Scientist: What part of the target does this binder cover?

Colleague: A mostly helical surface on a Clostridium protein containing a co-chaperone DjlA N-terminal domain. An acidic stretch lies beside a nonpolar patch bordered by lysines. Every structure and outcome here is computed rather than measured, with effects judged from the modelled interface.

Scientist: The target sequence is: MFLNELNIIESKAFVNLVRELANLDEIFAKEEEKLIEEYIDELTLRDQDIEKQSLEEIKDVFNSSTDRIKKIVFFELIGLALVDGEFEHKEEVFLKELAHDFNISFSRMLAFVDFFRNIKSVYDFTVVDYESKIKLIKEYAERLVS

The starting 63-residue minibinder is: MSRRFRFYAKIGARLALESFKREGKNEPLLSDEVIKLIVKFLKVFFSNYSEEELIKYIKEVFQ

Folding the sequences together gives this model.
């Protein structure tokens, strides 16, 4: 959705951050290589070497990023953690700590969670056409990362 | 395809099939018409993927 706004340094750090999250979830740990390959394709990193980074090195990269980039990164991780439903305890702890480091309020974290739950559930039947649904989803996500 | 992609693809498929049902149509999931709508939804989340790549991946998920 917004991952094309990341520069190459931020994109590499994001891939390493996905590895950190994936290793907390037993199911994602089994699919880590497939998930990472898909992000590499999406981020246009196919011709890049992606050095493994510590969590501290990852945080140092994003300390230089805008608030919008931090929100985009966090938005993506919340979506990833909710793919199978609710957060596992280790994922929740990790994401709360990351939100703190990114200056993302708990109320904003909950708003990201609500976004992914709303698109997963039975959606607003007052929207008449498909194009309007797509537009509303995009506008909602845009407001969250603004 | 990962669980992440499957998550969005299944949502897109449901929304597309519901859209055709509201028009009185029971389109098959892998019809060109339904796949076109799923692609439009998936472009929201996978903006750097080409339409051709998304079509390929949709078929992989649902076949």
């Amino acid at each position: 959705m917004f991952l094309n706004e990341l520069n190459i340094i931020e994109s590499k750090a994001f891939v390493n951050l996905v590895r950190e999250l994936a290793n907390l979830d037993e199911i994602f740990a089994k699919e880590e290589e497939k998930l990472i390959e898909e992000y590499i394709d999406e981020l246009t990193l196919r011709d890049q070497d992606i050095e493994k980074q510590s969590l501290e090195e990852i945080k140092d990269v994003f300390n230089s990023s805008t608030d919008r980039i931090k929100k985009i990164v966090f938005f993506e991780l919340i979506g990833l953690a909710l793919v199978d439903g609710e957060f596992e305890h280790k994922e929740e702890v990790f994401l709360k700590e990351l939100a703190h480091d990114f200056n993302i309020s708990f109320s904003r974290m909950l708003a990201f969670v609500d976004f992914f739950r709303n698109i997963k559930s039975v959606y607003d039947f007052t929207v008449v056409d498909y194009e309007s649904k797509i537009k509303l989803i995009k506008e909602y996500a845009e407001r969250l990362v603004s | 395809m990962s669980r992440r992609f499957r998550f969005y693809a299944k949502i897109g498929a449901r929304l597309a099939l519901e859209s055709f049902k509201r028009e009185g149509k029971n389109e098959p999931l892998l019809s060109d018409e339904v796949i076109k709508l799923i692609v439009k939804f998936l472009k929201v989340f996978f903006s750097n993927y080409s339409e051709e790549e998304l079509i390929k991946y949709i078929k992989e998920v649902f076949q």

What does M1S+R4H do to the binder?

Colleague: Binder Met1 rests against target Glu38. Binder Arg4 touches target Leu35 and Leu80, hydrogen-bonds to Tyr39 and forms salt bridges with Glu42 and Glu76. The design ranks far lower. Serine only grazes the target, and histidine keeps just Leu80, probably because it is too short and largely uncharged.

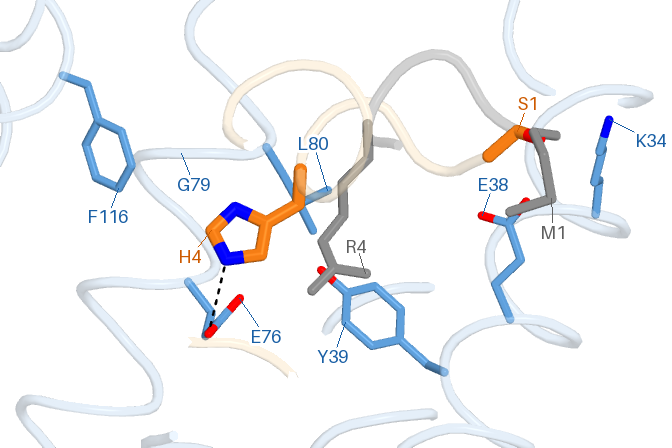
M1S+R4H near target Glu38, Tyr39, Glu76 and Leu80, with old side chains gray, new ones orange and target residues blue. In every panel, a dashed line is a polar contact in that particular model; the text follows the consensus of the predictions, so the two can differ.

Scientist: And R3Y+R4Y?

Colleague: Arg3, beside Arg4 in the binder's first helix, forms salt bridges with target Glu31 and Asp84. Replacing both is predicted to be severely damaging. The binder has no reliable placement, plausibly because two positive charges facing acidic residues are gone.

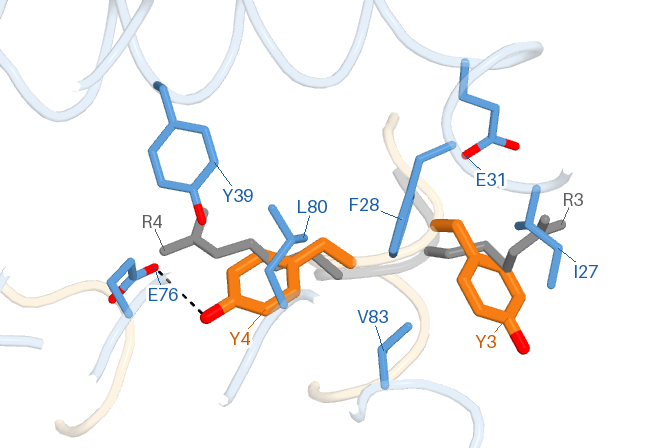
R3Y+R4Y with target Glu31, Tyr39 and Glu76.

Scientist: What about Y49M?

Colleague: This binder loop tyrosine only brushes target Glu38, Asp41 and Glu42. The replacement is predicted to be tolerated, ranking about level. Methionine makes no lasting contact, so apparently little depends on this side chain. The starting design remains the current lead.

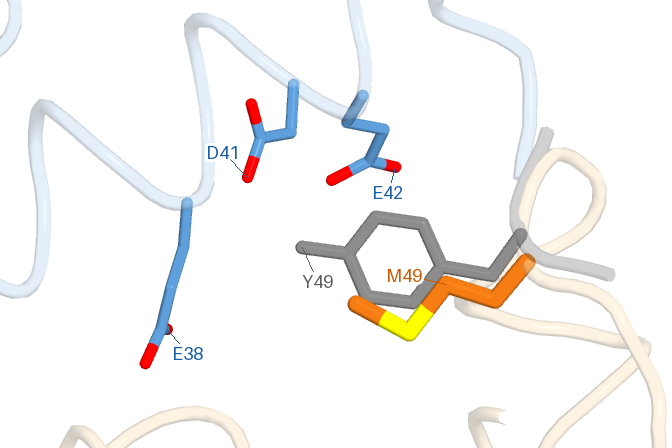
Y49M beside target Glu38, Asp41 and Glu42.

Scientist: How does R4L+R22I fare?

Colleague: Besides changing Arg4, it removes binder Arg22, which sits near the like charge of target Lys133. Predicted affinity is lower. Leucine touches target Glu76, Gly79, Leu80 and Val83, and isoleucine meets Val128. Those contacts, and any relief of repulsion, seem not to repay Arg4's lost polar bonds.

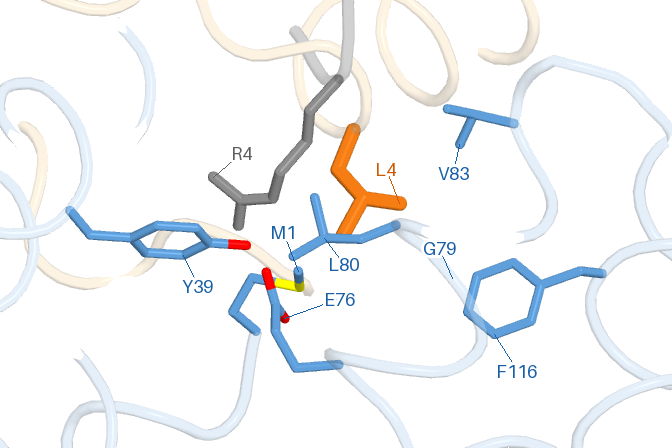
R4L with target Tyr39, Glu76, Leu80 and Val83.

Scientist: And R4K+F45Y?

Colleague: Arg4 changes along with Phe45, which extends from the binder's second helix to target Met1, Phe115, Ile119 and Ile137. This is a large predicted loss. Lysine keeps both salt bridges but not the Tyr39 hydrogen bond, while tyrosine retains only target Met1. Its hydroxyl may suit that nonpolar patch poorly, though either replacement could be responsible.

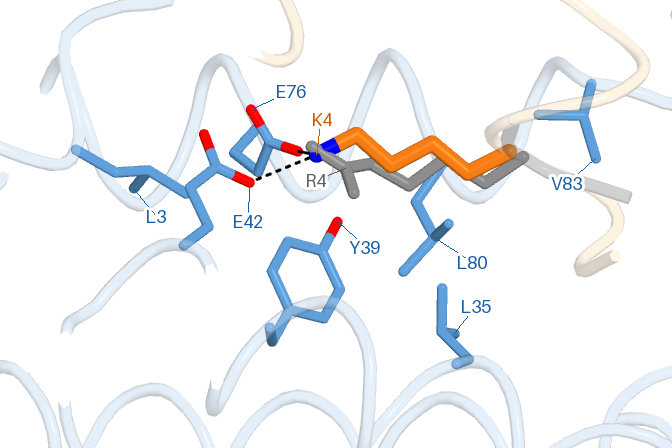
R4K with target Tyr39, Glu42 and Glu76.

Scientist: What happens with L15M?

Colleague: Leu15, in the binder's first helix, scarcely reaches target Tyr130 and Lys133. The design ranks higher and becomes the current lead. Methionine settles against both and against Ile137, so its longer, flexible chain probably fills space that branched leucine leaves open.

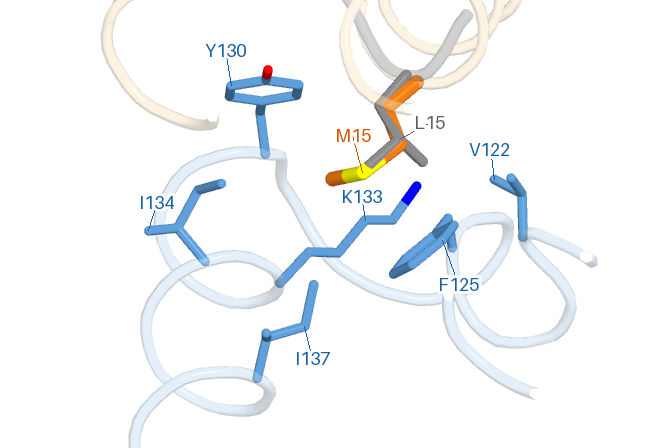
L15M with target Tyr130, Lys133 and Ile137.

Scientist: What does R4Y alone do to that lead?

Colleague: It replaces the arginine bonded to target Tyr39, Glu42 and Glu76. Predicted affinity is far lower, and the binding position becomes uncertain. This replacement is therefore enough by itself to unsettle the model, probably because a neutral ring cannot reproduce arginine's charged network.

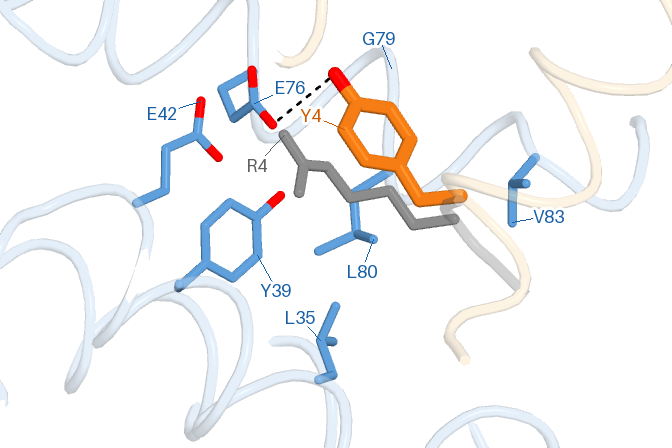
R4Y with target Tyr39, Glu42 and Glu76.

Scientist: How about A16P+R22A?

Colleague: Binder Ala16 skims target Tyr130, and Arg22 in the current lead hydrogen-bonds to the backbone of target Thr126. The pair ranks much lower. Proline touches Tyr130, but alanine holds no stable contact. Proline lacks a backbone NH and may distort the first helix, though the lost hydrogen bond could also matter.

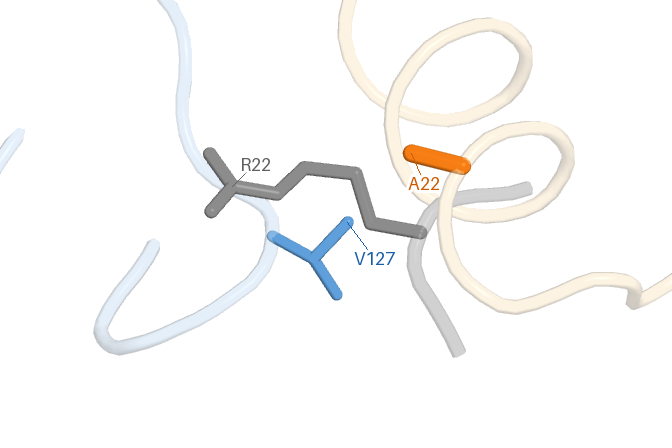
R22A near target Val127, with the old binder overlaid on the new pose.

Scientist: And K40Y+V44Y?

Colleague: In the binder's second helix, Lys40 forms a salt bridge with target Glu131, and Val44 touches target Met1 and Lys138. A large predicted loss follows. Tyr40 lies against target Tyr130, Glu131 and Ile134 without the salt bridge, and Tyr44 keeps only Lys138. Binder Phe45 also loses target Phe115 and Ile119, suggesting that the bulky rings displace the helix.

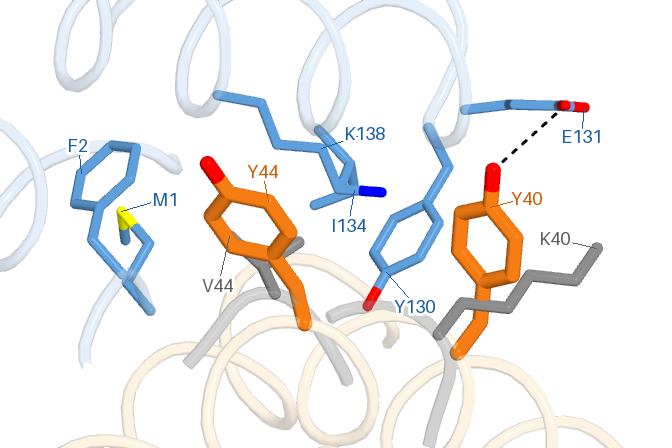
K40Y+V44Y with target Met1, Glu131, Ile134 and Lys138.

Scientist: What comes of Y8V+I11R?

Colleague: Binder Tyr8 lightly touches target Phe116 and Ile119, while Ile11 nestles against Ile119 and Lys120. The combination is predicted to be highly damaging and leaves no dependable binding arrangement. Arginine may put charge on a nonpolar surface beside a lysine, and valine may leave a gap.

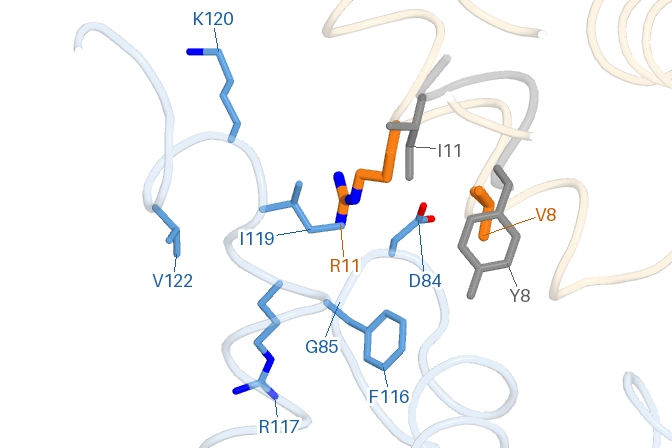
Y8V+I11R with target Phe116, Ile119 and Lys120.

Scientist: And M1E+L37A?

Colleague: Binder Met1 lies against target Glu38, and Leu37 meets target Tyr130 through close contact and a backbone hydrogen bond. This design ranks lower. Alanine keeps both interactions, whereas glutamate hardly touches the target. Repulsion from Glu38 is a possible cause, as is the smaller surface of alanine.

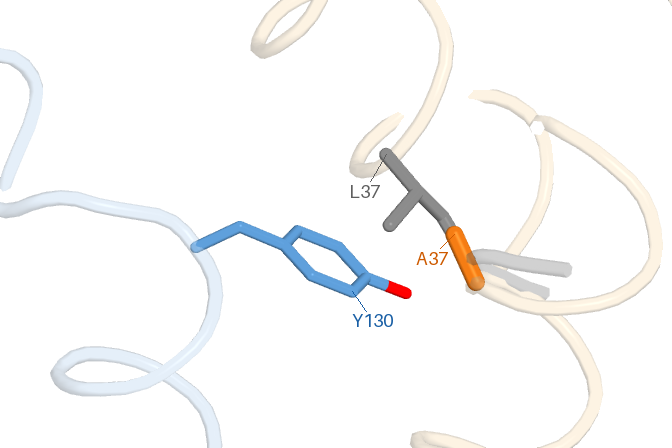
L37A beside target Tyr130.

Scientist: What about M1P+L37M?

Colleague: The same binder residues change, facing target Glu38 and Tyr130. Predicted affinity is essentially unchanged, and the current lead stays. Methionine preserves the Tyr130 interactions, while proline makes only glancing contact. That suggests binder Met1's contact with Glu38 is dispensable.

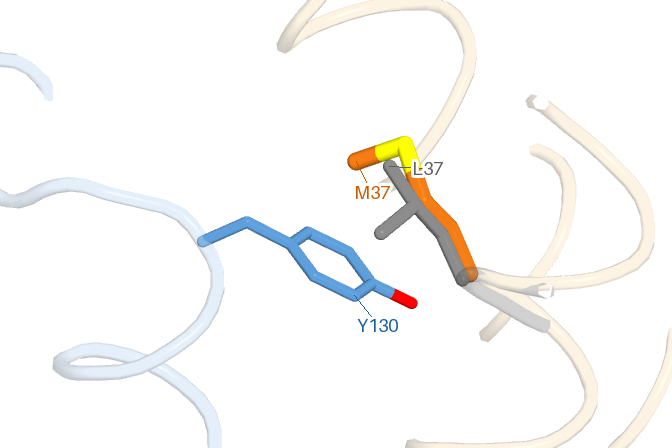
L37M beside target Tyr130.

Scientist: How does G12V do?

Colleague: Gly12, in the binder's first helix, just reaches target Tyr130. The replacement is a predicted loss. Valine makes no firmer contact; binder Ala16 and Phe41 gain Tyr130, while Phe45 loses target Phe115. A branched side chain may nudge the helices out of their fit.

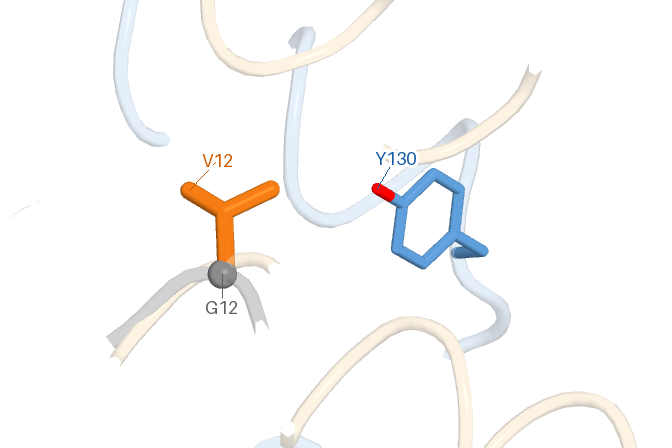
G12V beside target Tyr130.

Scientist: And Y8F?

Colleague: It removes the hydroxyl from the binder ring that brushes target Phe116 and Ile119. The design ranks lower. Phenylalanine sits more closely against Phe116, but binder Arg14 and Arg22 lose packing with target Val122 and Thr126. The local contacts do not explain the result.

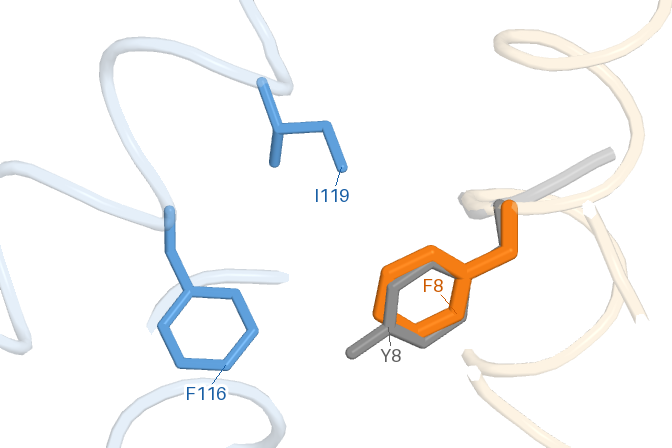
Y8F with target Phe116 and Ile119.

Scientist: What does I38T+F45W do?

Colleague: Binder Ile38 grazes target Tyr130, and Phe45 now contacts target Met1, Phe115 and Ile119. The pair is predicted to be advantageous and becomes the current lead. Threonine stays marginal, while tryptophan adds target Phe75 and Phe116. Binder Gly12 also gains a backbone hydrogen bond to Tyr130. The larger ring plausibly fills the aromatic patch better, although neither replacement is tested alone.

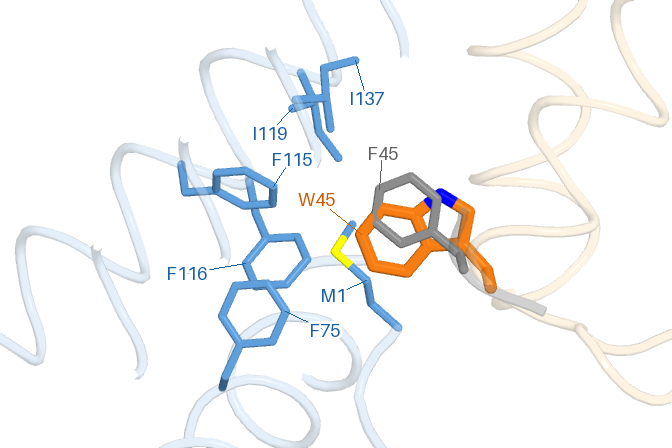
F45W with target Met1, Phe75, Phe115, Phe116 and Ile119.

Scientist: And F46Y+N48V?

Colleague: In the binder loop after the second helix, Phe46 skims target Glu38 and Glu42, and Asn48 hydrogen-bonds to the Glu42 backbone. Predicted affinity is higher, making this the current lead. Tyr46 hydrogen-bonds to Glu38, Val48 rests against Asp41 and Glu42, and binder Ser47 gains hydrogen bonds to Glu42. Arg4 gives up its Glu42 salt bridge and Trp45 its Ile119 contact. The loop's better fit to the acidic stretch seems to outweigh that, with credit belonging to the pair.

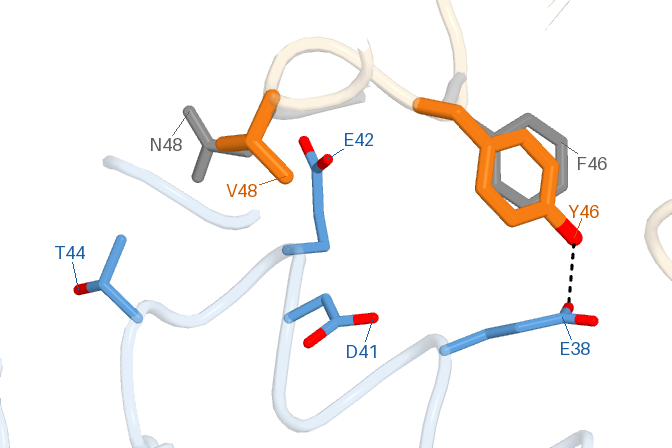
F46Y+N48V with target Glu38, Asp41 and Glu42.

Scientist: Which design is best overall?

Colleague: That one, carrying L15M+I38T+F45W+F46Y+N48V. It ranks far higher than the start, and its interface is predicted with confidence. Its sequence is: MSRRFRFYAKIGARMALESFKREGKNEPLLSDEVIKLTVKFLKVWYSVYSEEELIKYIKEVFQ

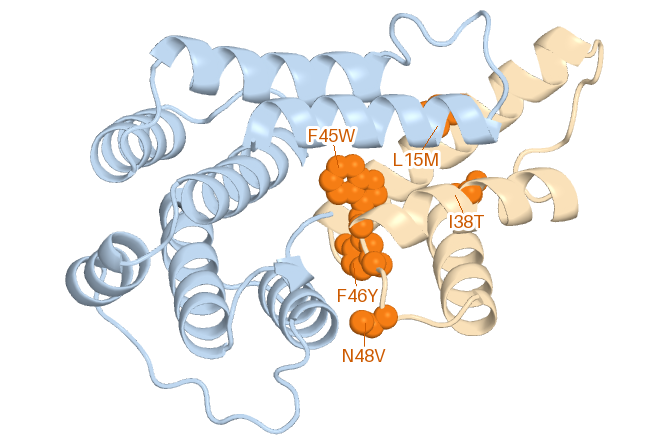
The whole final complex, with the target pale blue, the binder pale orange and side chains differing from the start as orange spheres.

Scientist: So what does this target want from a binder?

Colleague: On the acidic side, the predictions favor arginine at binder position 4, bonded to target Tyr39 and Glu76, with Arg3 paired to Asp84. They also favor hydroxyl donors in the loop, with binder Tyr46 and Ser47 facing target Glu38 and Glu42, alongside Val48.

Across the nonpolar patch, they favor tryptophan at binder position 45 against the target's phenylalanines, and methionine at 15 against Tyr130 and Ile137. Binder Phe7, Ile11, Leu37, Phe41 and Val44 supply further nonpolar contact, and Lys40 pairs with target Glu131.

They argue against replacing binder Arg4, putting valine at 12 or removing the hydroxyl of Tyr8. From paired replacements alone, they also caution against proline at 16, arginine at 11, glutamate at 1 and tyrosine at 40, 44 or 45.